# Fitting a nanobody to an aromatic, charged site on a DUF1653 protein

This site on a DUF1653 domain-containing protein posed a problem of mixed chemistry. Tyrosines, a tryptophan and valines offered nonpolar surface, but they lay among a histidine, arginines, lysines and glutamates. Covering such a surface displaces water, so a binder has to supply new partners for the polar groups it buries.

Target sequence: MIKETAHDIVAGGIYQHYSGKQYRVIGVGRHSESLDEMVFYESLYNNSVGRLWCRPLPMWNEIVEVEGQKVPRFKFLFK

Starting nanobody: QVQLVESGGGVVQPGRSLRLSCAASGSISSFSAMGWYRQAPGKQRELVASILSVGDLTNYADSVKGRFTISRDNSKNTMYLQMNSLKPEDTAVYYCYAVRYSGDRPEGTEKTKYWGQGTQVTVSS

Folding the sequences together gives this model.
Amino acid sequence: MIKETAHDIVAGGIYQHYSGKQYRVIGVGRHSESLDEMVFYESLYNNSVGRLWCRPLPMWNEIVEVEGQKVPRFKFLFK
Amino acid sequence: QVQLVESGGGVVQPGRSLRLSCAASGSISSFSAMGWYRQAPGKQRELVASILSVGDLTNYADSVKGRFTISRDNSKNTMYLQMNSLKPEDTAVYYCYAVRYSGDRPEGTEKTKYWGQGTQVTVSS
């Protein structure tokens, strides 16, 4: 099975999290020790913790359940 | 601190239409989801329709598909339920609800659900 890969991630793209919050993807890289693919992204809103984030590619691509409906954790909106 | 106020309920004959409104005291763009539940006498509250901020994705109970349409107008901070071809089985108290995720993390880990007071819809033959 070909799983969703890093080339489907749009660098510079705007994505909407299932909470409604928006982020810009910086790019995809690898964790230097585990070699896991990591999505690097930035908040488009102010928060008290930080602006720059990363998470493993499989978690970025997860399908989550919101109000009984399955949606992507991050949905591409536009670049 | 969020208030949701329903309006538009009433008594109508089968086959007629009603439009429910849900006005929010603040911006509805901050909700991850909004929608309608209903509760008939002696029954549990059931989901009727929802709309998610992600892609404006809608979901409907099978019993209302093709007859009810959910929508929202962010500029008026109001959500609507257009109810066409009403049946006696649609008789219930209809509740507006909204969901927000909050917290210090970028994803917001705390989920809060807000409810309106309910508006009665009665479809009598």

All structures and binding effects described here were predicted by computation, and none was measured. Residues are numbered sequentially along each chain, without an antibody numbering scheme.

In the starting model, the nanobody used all three binding loops. In CDR1, S32 rested against target S19. In CDR2, L52 met target V66 and Q69, while V54 met target Y18 and K75. In CDR3, P106 lay against target Y23 and W53, E107 paired with target R55 and R73, and V99, K111 and K113 gathered around target E67. Each variant was made from the best design so far, and every replacement was in the binder.

## Variant 1

A33→L/S53→Y/V99→I/R105→N came out behind the starting design in the prediction and was dropped. Binder V99 had rested against target E67, while the other three residues only grazed the target. The variant had no reliable modelled placement, so its contacts were unknown. Larger side chains at 33 and 53 may have crowded the interface, but no single replacement could be blamed.

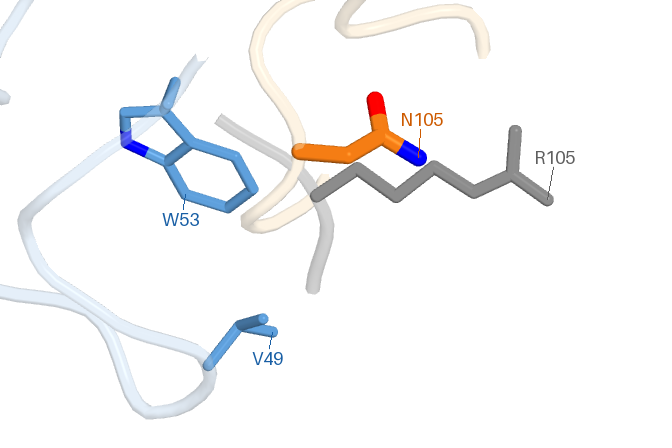
R105→N near target V49 and W53, with the old side chain gray, the new one orange and target residues blue. The close-ups each come from a single predicted structure, whose polar contacts are dashed; the discussion ignores those that don't recur across predictions.

## Variant 2

L52→Q/N59→L/V99→Y was predicted to destabilize the complex and was not kept. Binder L52 had covered target V66 and Q69, binder N59 had also met Q69, and binder V99 had met target E67. No trustworthy arrangement emerged for the variant. Glutamine may have been too polar for the target's valine, or tyrosine too bulky at 99.

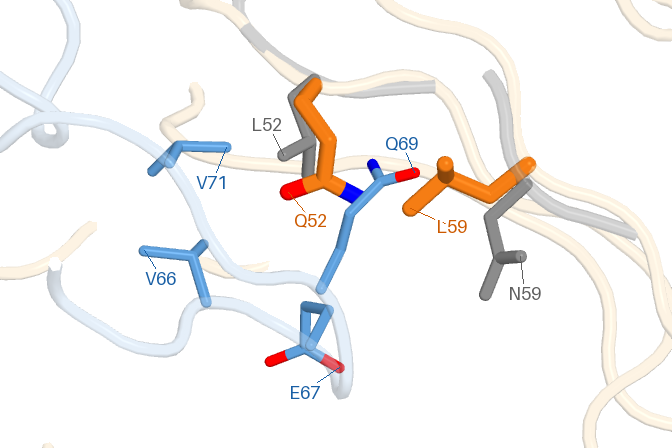
L52→Q/N59→L laid onto the earlier design's pose, with target V66, E67, Q69 and V71.

## Variant 3

V99→K alone fell behind in the prediction, so valine stayed. A lysine beside target E67 might seem to promise a salt bridge, yet the variant could not be placed with confidence. Binder K111 and K113 already paired with that glutamate. Another positive charge plausibly added little, while sacrificing the compact fit of valine.

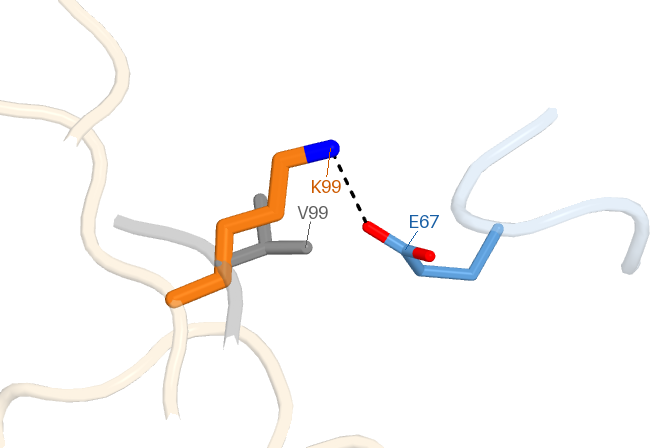
V99→K beside target E67.

## Variant 4

G55→N/P106→S/G108→R was predicted to destabilize the complex, leaving the starting design in place. Binder P106 had lain against target Y23 and W53, with a backbone hydrogen bond to Y23, whereas both glycines made only glancing contact. The new binding geometry was uncertain. Serine probably offered the aromatic rings less surface, and replacing glycines may also have restricted the loop shapes available.

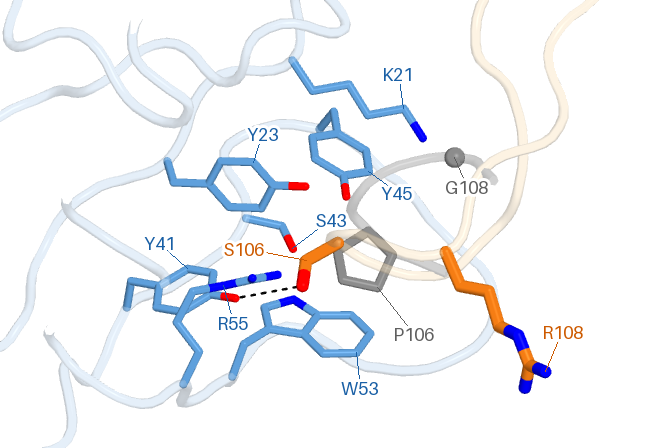
P106→S/G108→R with target residues including K21, Y23, Y45 and W53.

## Variant 5

V54→I came out ahead in the prediction and became the best design so far. Isoleucine kept valine's contacts with target Y18 and K75 and also reached target V71 and P72. Elsewhere, binder L52 gained contact with target E67, and binder E107 with target Y18. The extra carbon likely filled spare room in a nonpolar patch while preserving valine's branched shape.

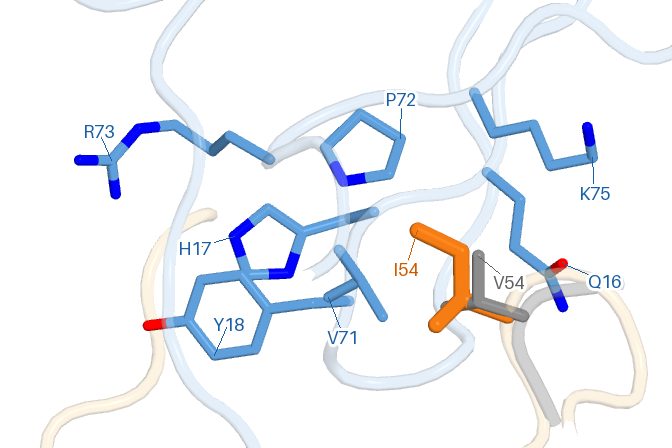
V54→I among target residues including Y18, V71, P72 and K75.

## Variant 6

S32→A was predicted to stabilize the complex and was carried forward. Both side chains rested on target S19, and binder E107 lost its contact with target Y18, so the contacts did not explain the gain. One possibility is that alanine avoided the cost of burying a hydroxyl group without a good partner.

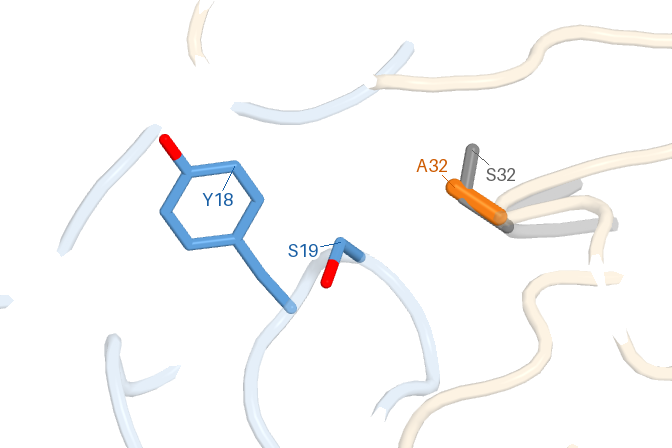
S32→A beside target Y18 and S19.

## Variant 7

L52→Y/I54→N/N59→S came out far behind in the prediction and was discarded. Binder L52 and I54 had together covered target V66, V71, P72 and neighbouring residues, and binder N59 had touched target Q69. The variant yielded no dependable model of the complex. A polar amide at 54 was a plausible liability on this nonpolar surface, though the bulky ring at 52 or the shorter side chain at 59 could have contributed.

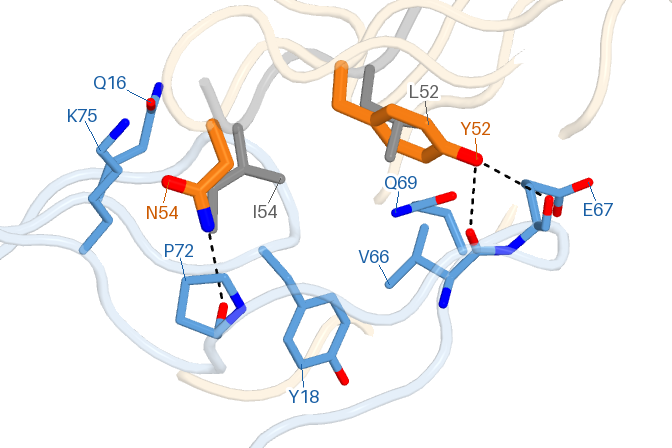
L52→Y/I54→N with target residues including Y18, V66, Q69 and P72.

## Variant 8

S30→G/L57→I/D104→R/E107→D moved ahead in the prediction, and all four replacements were kept. In the preceding model, binder E107 had held only target R55. The shorter aspartate formed salt bridges with target R55 and R73, a hydrogen bond to H17 and a backbone hydrogen bond to Y18, and it nestled against both of those rings.

Binder R104 settled onto target V49, which D104 had only brushed. Positions 30 and 57 remained marginal, and binder S53 lost a hydrogen bond to target Q16. Aspartate seemed to fit the basic patch better than glutamate, but this variant did not isolate its effect.

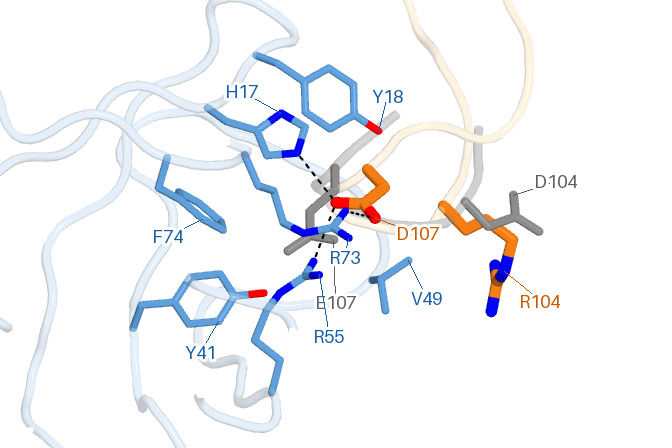
D104→R/E107→D with target residues including H17, Y18, V49, R55 and R73.

## Variant 9

K113→R came out about level in the prediction, and lysine was retained. Either side chain formed a salt bridge with target E67, suggesting that the shape of the positive group mattered little here.

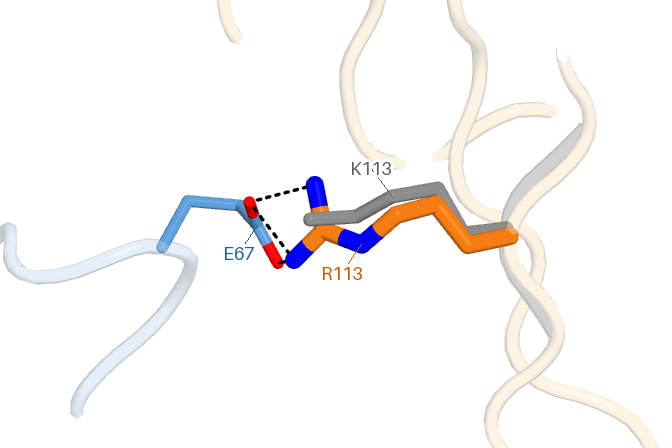
K113→R beside target E67.

## Variant 10

P106→K was predicted to destabilize the complex and was rejected. Proline had lain against target Y23 and W53 and made a backbone hydrogen bond to target K21, whereas lysine found no lasting partner. Nearby, binder R104 left target V49, and binder D107 lost its hydrogen bond to target H17 and its packing against Y18. Proline's rigid ring therefore probably both covered the aromatic surface and positioned its neighbours in the loop.

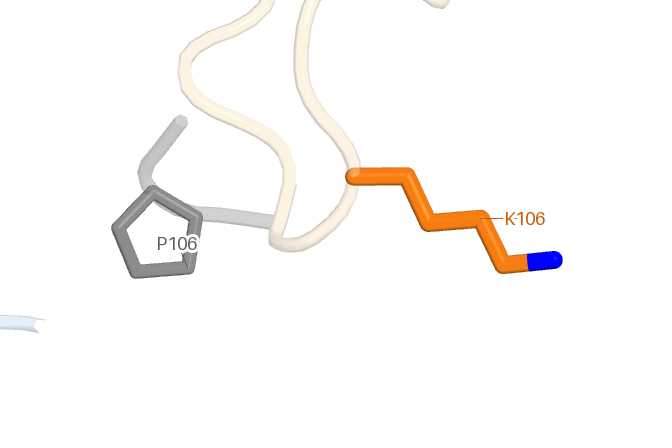
P106→K with the old binder laid onto the new pose and no target residue near enough to draw.

## Variant 11

G30→S/A32→S/D107→E, which restored three starting residues, fell far behind in the prediction and was not adopted. Binder A32 had by now formed a hydrogen bond between its backbone and that of target S19, which serine lacked. Glutamate at 107 still touched target H17 and paired with R55, but gave up the hydrogen bonds to target H17 and Y18 and the salt bridge to R73. Position 30 remained peripheral, and binder V99 lost target E67. New contacts from binder S53, I57 and P106 apparently did not compensate.

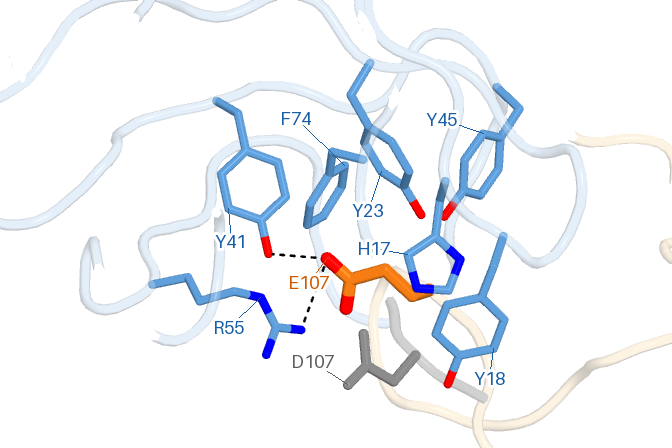
D107→E with target residues including H17, Y18 and R55.

## Variant 12

A32→S/I54→V/R104→E/D107→E was predicted to destabilize the complex greatly and was set aside. No credible placement was available for reading new contacts. The variant undid the individually favourable replacements at 32 and 54, facing target S19 and the patch around V71. It also reversed the charge beside target V49 and lengthened the acid serving target R55 and R73, so several penalties may have added up.

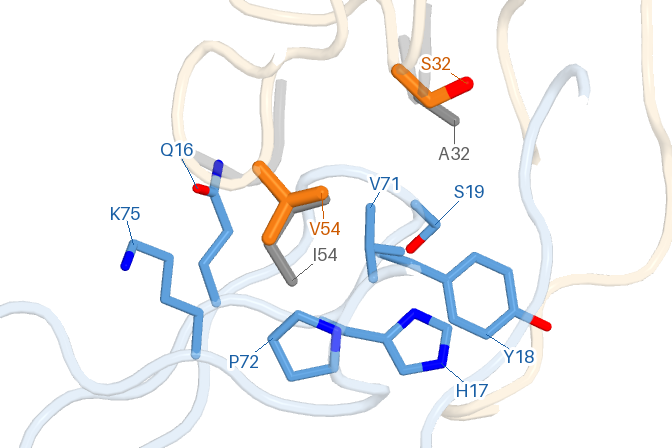
A32→S/I54→V with target residues including Y18, S19, V71 and P72.

## Variant 13

F31→W/G55→P/P106→A finished far behind in the prediction and was dropped. Tryptophan, like phenylalanine, only skimmed target S19 and G20, while the new proline at 55 reached target L77. Alanine at 106 kept target W53 and made backbone hydrogen bonds to Y23 and Y45 in place of K21, but no longer packed against Y23. Binder R104 lost target V49, and binder D107 lost target Y18. This resembled the disturbance seen with lysine at 106 and hinted at the same cause, although the other replacements may have shared in it.

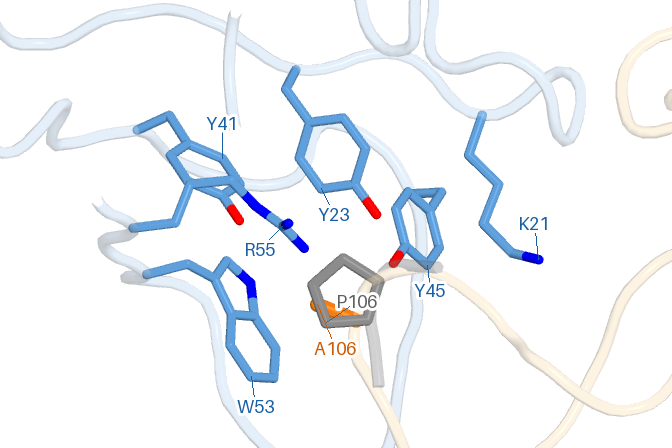
P106→A with target residues including K21, Y23, Y45 and W53.

## Variant 14

F31→I/Y97→D/R100→I was predicted to stabilize the complex and became the best design so far. Where phenylalanine had made only passing contact, the backbone of binder I31 hydrogen-bonded to that of target S19. Binder S29 gained contact with target K21 and Y45, and binder I54 with target F74.

Binder Y97 had only grazed target E67, and neither D97 nor either residue at 100 held the target steadily. The benefit may thus have come indirectly, through how the loops settled, and could not be assigned to one replacement.

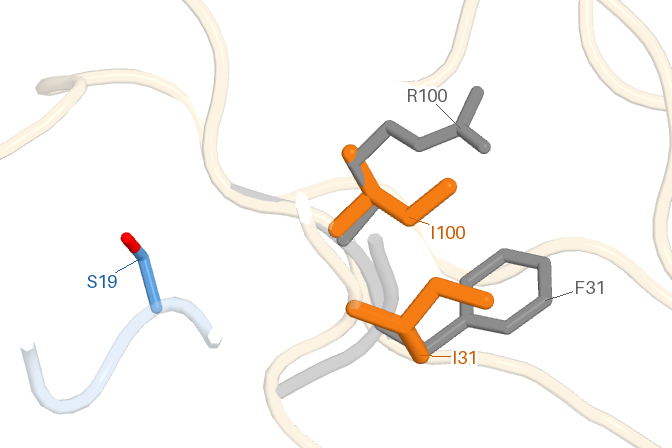
F31→I/R100→I with target S19.

## Variant 15

S29→I/I31→L/R104→I/P106→L came out far behind in the prediction and was not kept. The first three positions retained their target partners. Leucine at 106 still met target Y23 and Y41, but exchanged W53 for H17 and F74 and lost the backbone hydrogen bond to K21. Among other shifts, binder A32 lost its backbone bond to target S19, and binder D107 its packing against target H17. Nonpolar bulk apparently could not stand in for proline's shape, though leucine was not tested alone.

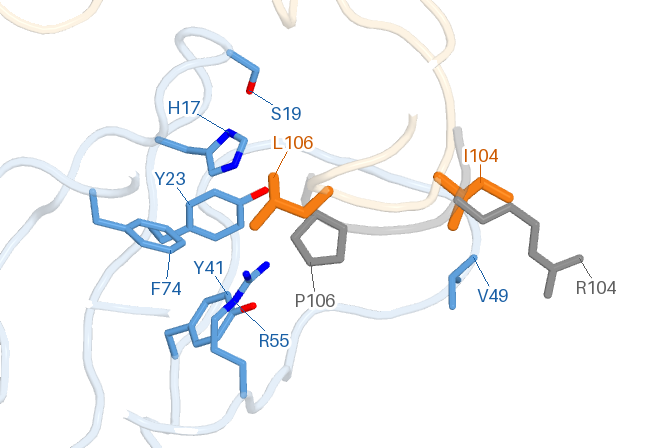
R104→I/P106→L with target residues including H17, Y23, Y41, V49 and F74.

## Variant 16

L52→V/I57→L/D107→E was predicted to destabilize the complex and was discarded. Valine at 52 kept target V66 and Q69, and leucine at 57 made firmer contact with Q69. Glutamate at 107 retained target H17 and R55 and reached Y23, Y41 and F74, but lost Y18, the R73 salt bridge and the H17 hydrogen bond. Binder P106 also lost target K21 and Y41. The longer acid again seemed to fit the basic patch less well, even though it found other partners.

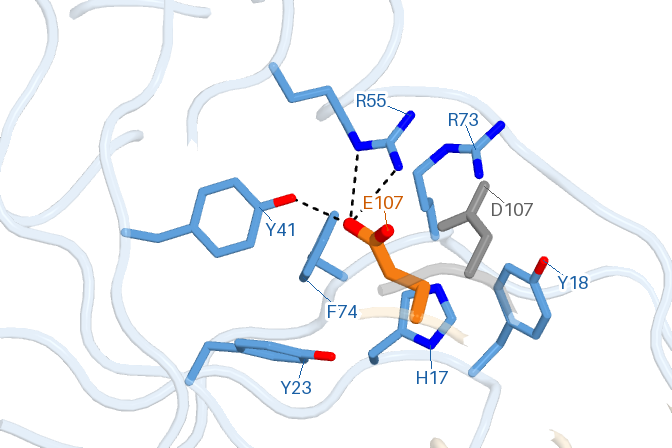
D107→E with target H17, Y18, Y23, Y41, R55, R73 and F74.

## Variant 17

L52→N/I54→Q/G108→R landed far behind in the prediction and was rejected. Binder L52 and I54 had covered the target surface that includes V66, V71, P72 and F74, while binder G108 had lightly touched target K21. The variant's position on the target was unresolved. Amides probably suited the nonpolar surface poorly, and arginine may have added crowding or repulsion near the target's lysine.

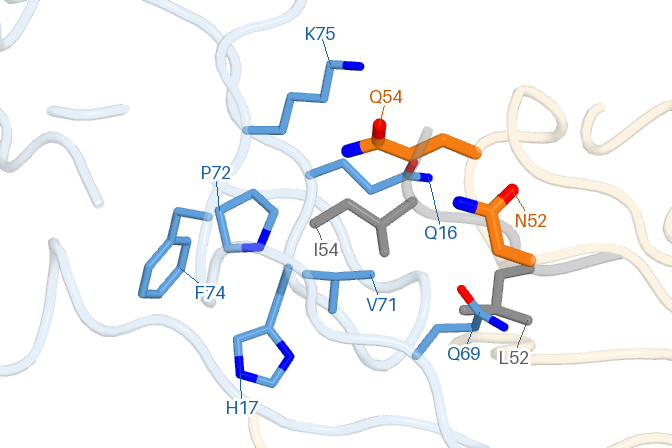
L52→N/I54→Q laid onto the earlier design's pose, with target residues including Q69, V71, P72 and F74.

## The final design and the target's preferences

Variant 14 was the best overall and came out far ahead of the start in the prediction. It carried S30→G/F31→I/S32→A/V54→I/L57→I/Y97→D/R100→I/D104→R/E107→D.

Final sequence: QVQLVESGGGVVQPGRSLRLSCAASGSISGIAAMGWYRQAPGKQRELVASILSIGDITNYADSVKGRFTISRDNSKNTMYLQMNSLKPEDTAVYYCDAVIYSGRRPDGTEKTKYWGQGTQVTVSS

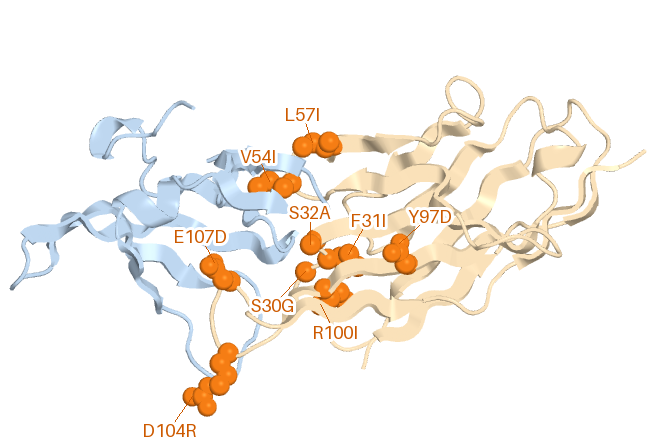
The whole final complex, with the target pale blue, the binder pale orange and side chains that differ from the start as orange spheres.

In CDR3, the predictions favored proline at 106 against target Y23, Y41 and W53, followed by a short acid at 107 to engage target H17, Y18, R55 and R73. The preference for aspartate was consistent, though always seen alongside other replacements. Compact V99 and positively charged K111 served target E67, binder Y101 covered target Y18 and S19, and binder R104 lay on target V49.

In CDR2, they favored branched nonpolar side chains, with leucine at 52 over target V66 and isoleucine at 54 reaching target V71 and P72. In CDR1, they favored a small alanine at 32, in a loop whose backbone bonded to target S19 at positions 31 and 32 and whose S29 met target K21 and Y45.

The predictions argued against replacing binder P106, lengthening the acid at 107 or putting lysine at 99. On the evidence of combined replacements, they also argued against polar side chains at 52 and 54 and against giving up the glycines at 55 and 108.